# Designing a minibinder for an SRPBCC family protein

A helical tryptophan is a landmark of this site on an SRPBCC family protein from Bacillaceae, where a run of hydrophobic side chains gives way to a stretch rich in aspartates. The starting binder has 91 residues and faces the site with two helices. All structures and binding effects here are computed, not measured.

Target sequence: MIRSKNVREIECYTFENEIEADIQLVFECLNDDEHVLKWNSLIIENISEVPKDEIKVGSTYISRQKFEKKVFEAKATYTKYTPPYKVAVETDTKEGISRTEYTLKEFDEGTILQVRVTLLPSNWYYKILTNLMKWSFKFIYDDQFKSFIDYVYDVQYERDVRG

Starting binder: RREERLERRLRRLRERREERREKLIAIVLYFVLLIALVSFLFGGDSDDDEAVSFLAYFFFDFALTIIASAMDTDERDKRREERLERRLRRQ

A model of the two together, with the target as the first chain:
Amino acid sequence: MIRSKNVREIECYTFENEIEADIQLVFECLNDDEHVLKWNSLIIENISEVPKDEIKVGSTYISRQKFEKKVFEAKATYTKYTPPYKVAVETDTKEGISRTEYTLKEFDEGTILQVRVTLLPSNWYYKILTNLMKWSFKFIYDDQFKSFIDYVYDVQYERDVRG
Amino acid sequence: RREERLERRLRRLRERREERREKLIAIVLYFVLLIALVSFLFGGDSDDDEAVSFLAYFFFDFALTIIASAMDTDERDKRREERLERRLRRQ
Repeated sequence: MIRSKNVREIECYTFENEIEADIQLVFECLNDDEHVLKWNSLIIENISEVPKDEIKVGSTYISRQKFEKKVFEAKATYTKYTPPYKVAVETDTKEGISRTEYTLKEFDEGTILQVRVTLLPSNWYYKILTNLMKWSFKFIYDDQFKSFIDYVYDVQYERDVRG
Repeated sequence: RREERLERRLRRLRERREERREKLIAIVLYFVLLIALVSFLFGGDSDDDEAVSFLAYFFFDFALTIIASAMDTDERDKRREERLERRLRRQ
């Protein structure tokens, strides 16, 4: 896709919360497919041709996602990859270019998770629709990431009991 | 203390489930209103029926997706709540 010079990004969602867990555990739960598939209700599977230890900026994967009983595939490209601190991916869709950035920061006995989602709309109609639907994005994503935090605590508990 | 952490998690989970129901109702009403507004503003002028149909379908489909996602998340939180209750009773 050729990028237009004058298109403005829309900030669709931001999230920040403290997690009472080690940064490596939080990153593992956020980035490893065996965990992602358990906490993220929209993703069916992620298909990568690159092993996890070979991921770098420019690596791609295919995400198969569920949207109201329909399955869609989206190709994601890593634009930032600095484990365990930062991961950013970009997805090219007909609505535009979607970018998601996760930032993890160590803080005392826990981790601060920051999430930022933007859309570079492909036309005026999608720009208007996205702005009308922003607070719905906040509901969905807040719910998913709070569920993610509970998932992190479940994994932590399991490792403390069994480890 | 582990029991205090479990109690905090359980309280937060119950609060989130109740808040989810309230927010879901508000979002459904919001999209019903949006569909009604689109139909009212554009349905009488017959400027471009394809644009009106696209918007109405888009809002309806998106609302259904929000409901499905929220229900799936609520079911997961319900099971998690039950697990936490069992853990507390064993203490």

Each design carries mutations to the parent sequence, meaning the best binder so far.

1. In your opinion, do Y to I at position 30 and D to V at position 61 push affinity up or down? Down, the prediction says, so the parent stays. On the binder's first helix, Y30 rests against target W135 and hydrogen-bonds to the backbone of target L132, whereas I30 finds no lasting partner. On the second helix, V61 removes a negative charge near target E68. Losing the aromatic ring may outweigh that relief, though the two effects are not separated.

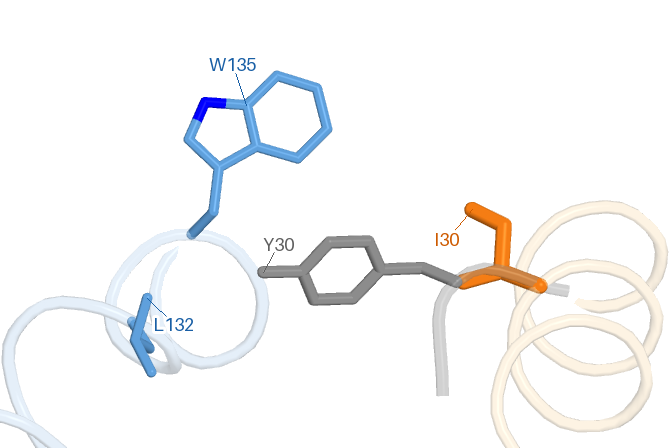
Y to I at position 30, with the old side chain gray, the new one orange, and target L132 and W135 blue. Here and below, any dashes link polar atoms that lie close in one sampled model; only those that persist from model to model count as bonds in the text.

2. Do F to V at position 62 and T to K at position 65 hurt or help binding? Neither, as modelled, and the parent is retained. Both second-helix positions keep their partners: target M133 and F137 for position 62, and target F67 for position 65. This suggests that a ring at 62 is dispensable.

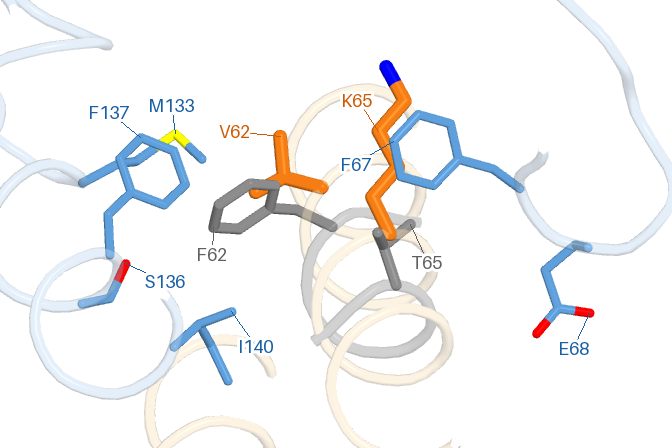
F to V at position 62 and T to K at position 65, with target F67, M133 and F137.

3. Say we engineer R to I at position 87: gain, loss or no real change? A predicted gain, and this becomes the parent. Near the end of the second helix, both side chains lie against target Y157. A nonpolar residue may suit that ring better, but the contacts alone do not explain the gain.

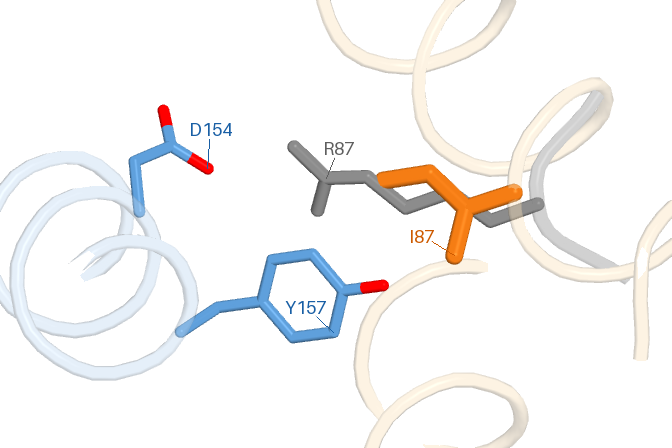
R to I at position 87, with target D154 and Y157.

4. Is the binder worse than its parent after A to V at position 70 and R to T at position 80? Yes, it is predicted to bind worse, and both mutations are dropped. Position 70 touches target F139 either way. Binder R80 lies along target D150 and forms a salt bridge with D154, which the short, neutral threonine hardly reaches. The lost charge pair is a plausible cause, although valine's bulk could contribute.

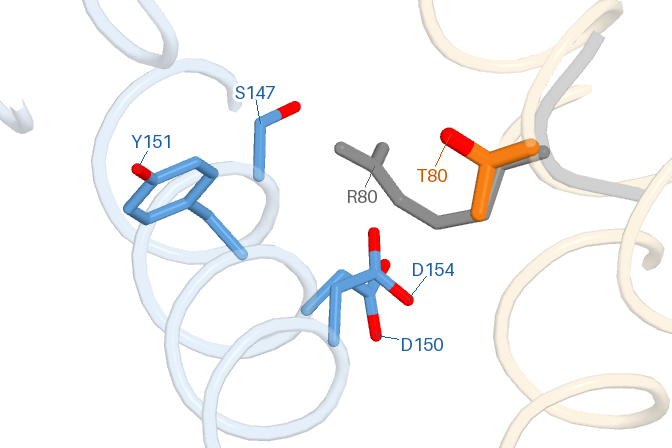
R to T at position 80, with target D150 and D154.

5. F to Y at position 31 with F to K at position 62: keep or toss? Keep both; computed binding improves. Binder Y31 preserves the contact with target S136, adds a hydrogen bond to it and reaches target M133. Binder K62 still touches M133 and trades contact with target F137 for a salt bridge to target E95. Either new polar pairing beside the hydrophobic patch could account for the gain.

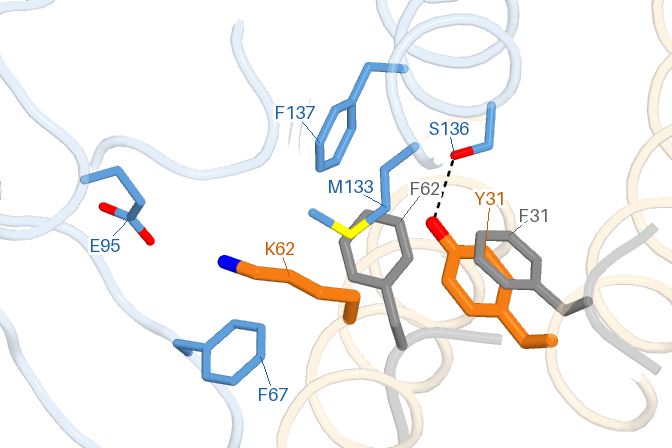
F to Y at position 31 and F to K at position 62, with target E95, M133, S136 and F137.

6. Is the design with F to M at both positions 58 and 59 stronger or weaker than the parent? Weaker, by prediction, so it is set aside. On the second helix, F58 nestles against target Y126, L129 and M133, while M58 holds no consistent contact. Position 59 keeps target L129. Flexible methionine probably fills this patch less well than a broad ring, especially at 58.

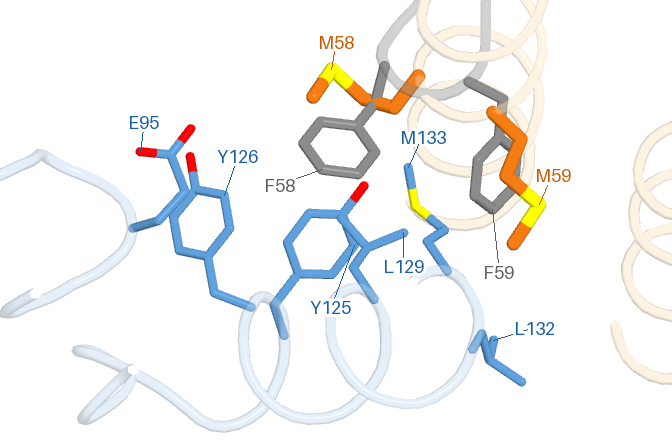
F to M at positions 58 and 59, with target Y126, L129 and M133.

7. Which way would you expect S to I at position 69 and I to W at position 87 to move affinity? Up, in the model, giving a new parent. Binder S69 only grazes target I140 and Q144, whereas I69 settles against target L42 and I140. Binder W87 extends the contact with target Y157 to D154 and E158. Both mutations plausibly bury more surface, and neither can take sole credit.

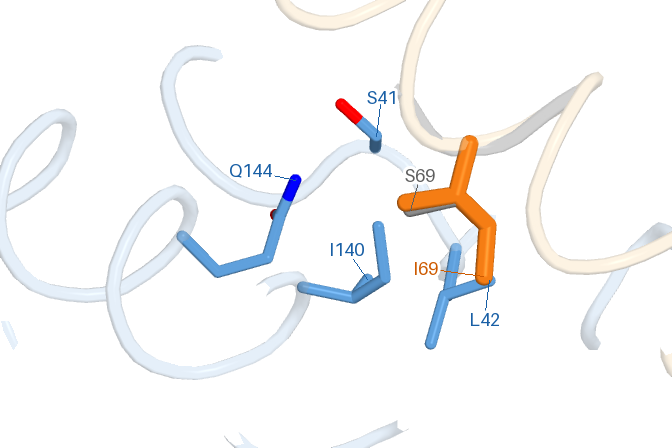
S to I at position 69, with target L42, I140 and Q144.

8. Would you say R to K at position 9 and Y to E at position 30 hurt or help? They hurt predicted binding badly, and the parent stands. On the first helix, R9 forms salt bridges with target D150 and D154, hydrogen-bonds to the D150 backbone and leans on Y153. K9 merely brushes that tyrosine, suggesting that charge alone cannot replace arginine's branched tip. Binder E30 still touches target W135 but puts an acid in place of a ring, which may add to the damage.

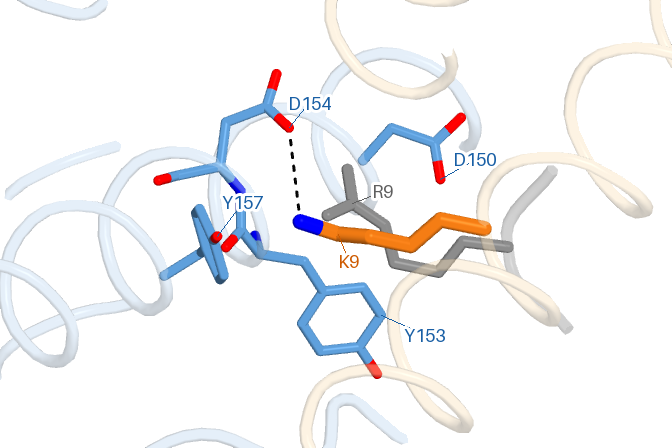
R to K at position 9, with target D150, Y153 and D154.

9. Suppose we introduce Y to F at position 30 and T to L at position 73: gain, loss or little change? A computed gain, and both carry forward. Binder F30 gives up the backbone bond to target L132, keeps W135 and adds M133. On the second helix, T73 hydrogen-bonds to target S41 and Q144, while L73 fits against target I140, D143 and Q144. Across the pair, added packing appears to outweigh the lost hydrogen bonds.

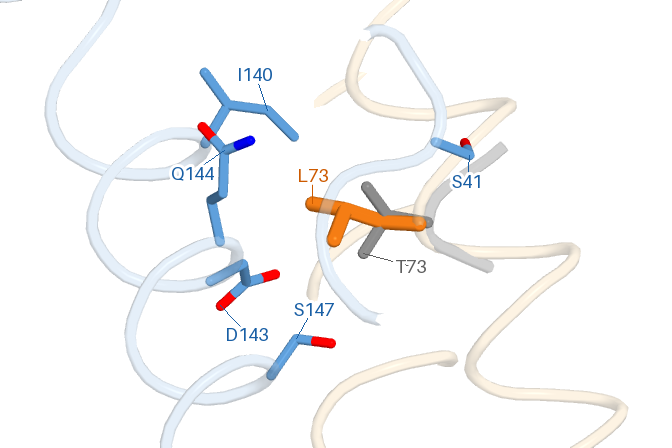
T to L at position 73, with target S41, I140, D143 and Q144.

10. Do I to H at position 27 and F to Y at position 30 leave a worse binder than the parent? Yes, modelled binding weakens, so neither is kept. Like I27, binder H27 touches target W135, S136 and F139, and it adds a hydrogen bond to the W135 backbone. Binder Y30 regains the bond to target L132 but loses M133. Burying polar groups here may cost more than these bonds repay.

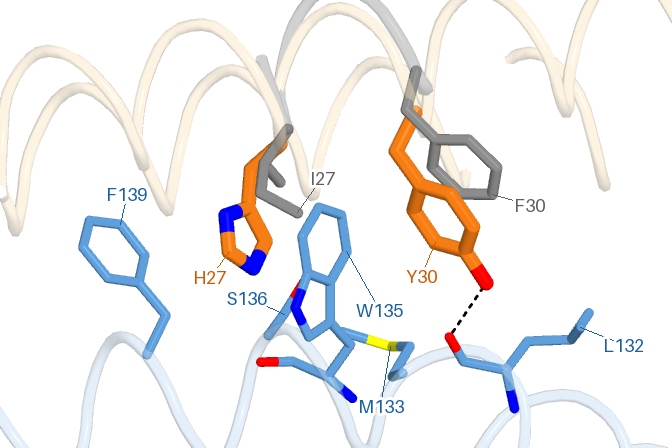
I to H at position 27 and F to Y at position 30, with target L132, M133, W135 and F139.

11. Y to F at position 57 with R to Y at position 80: keep or toss? Toss; predicted binding worsens. Position 57 has little contact to lose, only a glancing one with target K94. Binder Y80 touches target D154 but lacks arginine's salt bridge to it and hydrogen bond to target S147. Binder R9 also loses its salt bridges, so disrupted charge pairing is the likely cause.

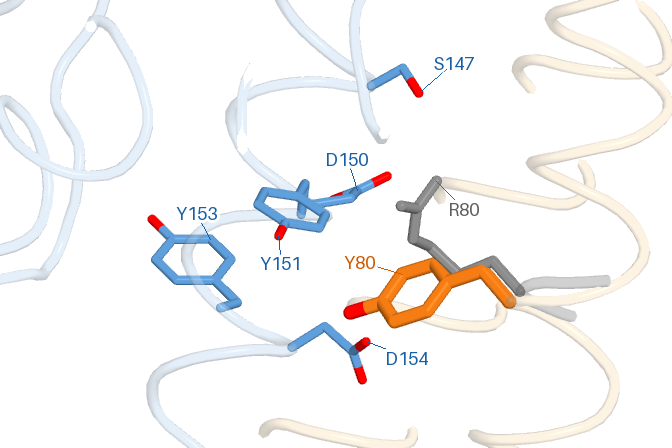
R to Y at position 80, with target S147, D150 and D154.

12. Does A to Q at position 68 make a stronger or weaker binder? Neither; it is predicted to be on par with the parent, which stays. Glutamine keeps alanine's contact with target F67, reaches target L42 and hydrogen-bonds to the backbone of target E68. These added contacts bring no evident benefit.

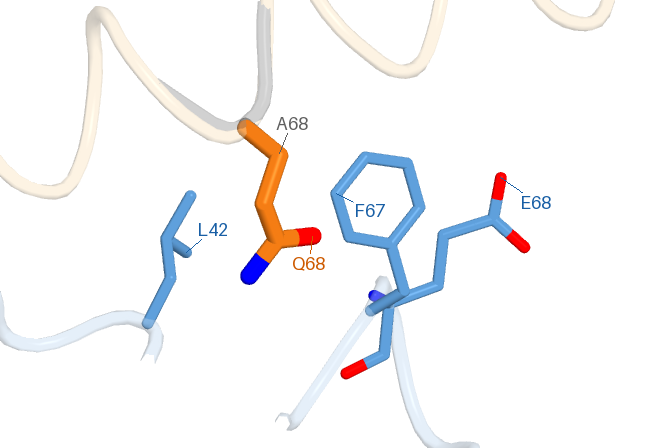
A to Q at position 68, with target L42, F67 and E68.

13. What is your view: does L to E at position 73 send affinity up or down? Far down, by prediction, so leucine stays. Binder L73 sits against target I140, D143 and Q144, whereas E73 only skims the surface. Glutamate probably both forfeits hydrophobic packing and is repelled by target D143.

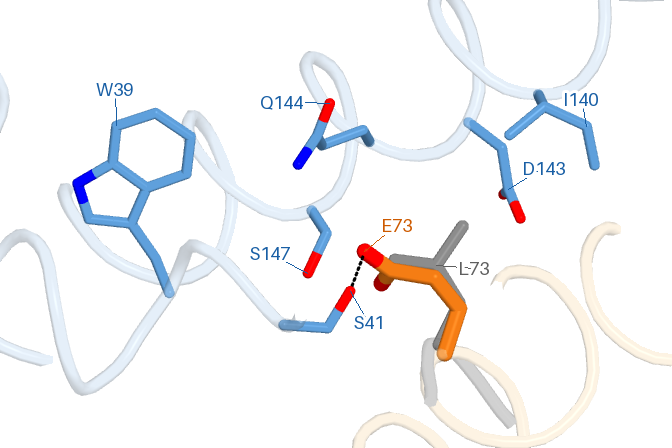
L to E at position 73, with target I140, D143 and Q144.

14. Does D to E at position 61 hurt or help? Neither, in the model, and the parent is unchanged. Binder D61 lies near the similarly charged target E95, while the longer E61 forms a salt bridge with target K94. The exchange looks favorable, so the contacts leave this result unexplained.

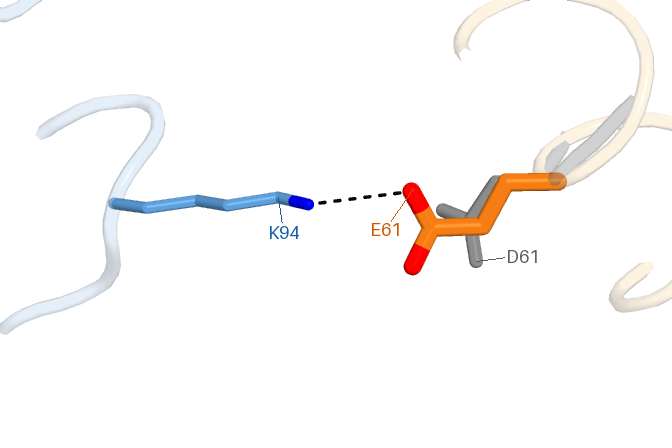
D to E at position 61, with target K94.

15. Say we build in T to L at position 65: gain, loss or no real change? No real change is predicted, and threonine is retained. Leucine keeps the contact with target F137 and adds target F67. With lysine also tolerated in design 2, this position seems permissive.

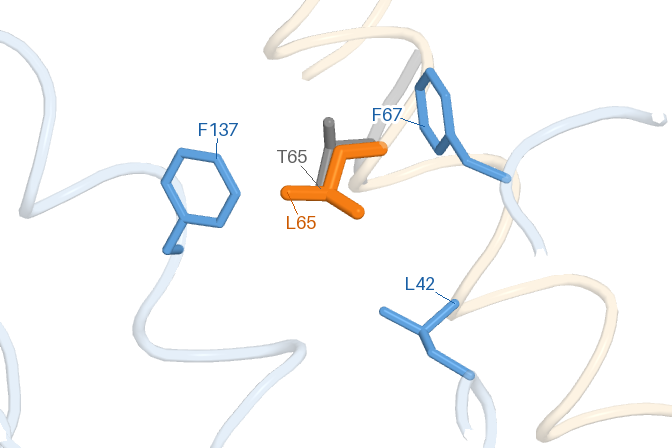
T to L at position 65, with target L42, F67 and F137.

16. Is the binder worse after R to K at position 76? No, it is expected to bind about as well, and the parent stays. Lysine preserves the hydrogen bond to the backbone of target K38 but loses arginine's contacts with target S41, which apparently matter little.

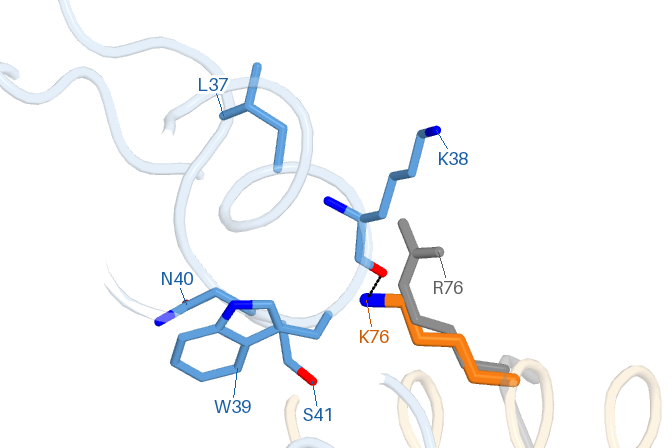
R to K at position 76, with target K38 and S41.

The best overall is design 9, predicted to bind far better than the starting sequence. It carries F30, Y31, K62, I69, L73 and W87.

Final binder: RREERLERRLRRLRERREERREKLIAIVLFYVLLIALVSFLFGGDSDDDEAVSFLAYFFFDKALTIIAIAMDLDERDKRREERLERWLRRQ

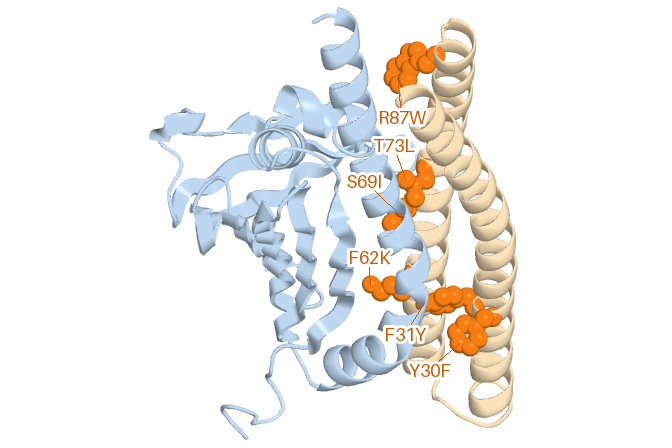
The final complex, with the target pale blue, the binder pale orange and side chains that differ from the start as orange spheres.

Against this target, the predictions favor nonpolar side chains along the hydrophobic stretch: binder F58 and F59 around target L129, binder I27 and F30 around target W135, and binder I69 and L73 against target I140. Farther along, they favor a large hydrophobic residue at binder position 87, facing target Y157.

The favored polar residues have matching partners: binder R9 and R80 with target D150 and D154, binder Y31 with target S136, and binder K62 with target E95. Most of these preferences come from paired mutations, so their individual weights are uncertain.

The predictions argue most clearly against an acid at binder position 73. They also disfavor designs that replace the arginines at 9 or 80, remove the rings at 30, 58 and 59, or make 27 and 30 more polar together. The single mutations at 61, 65, 68 and 76 change predicted binding little, even where they add a contact.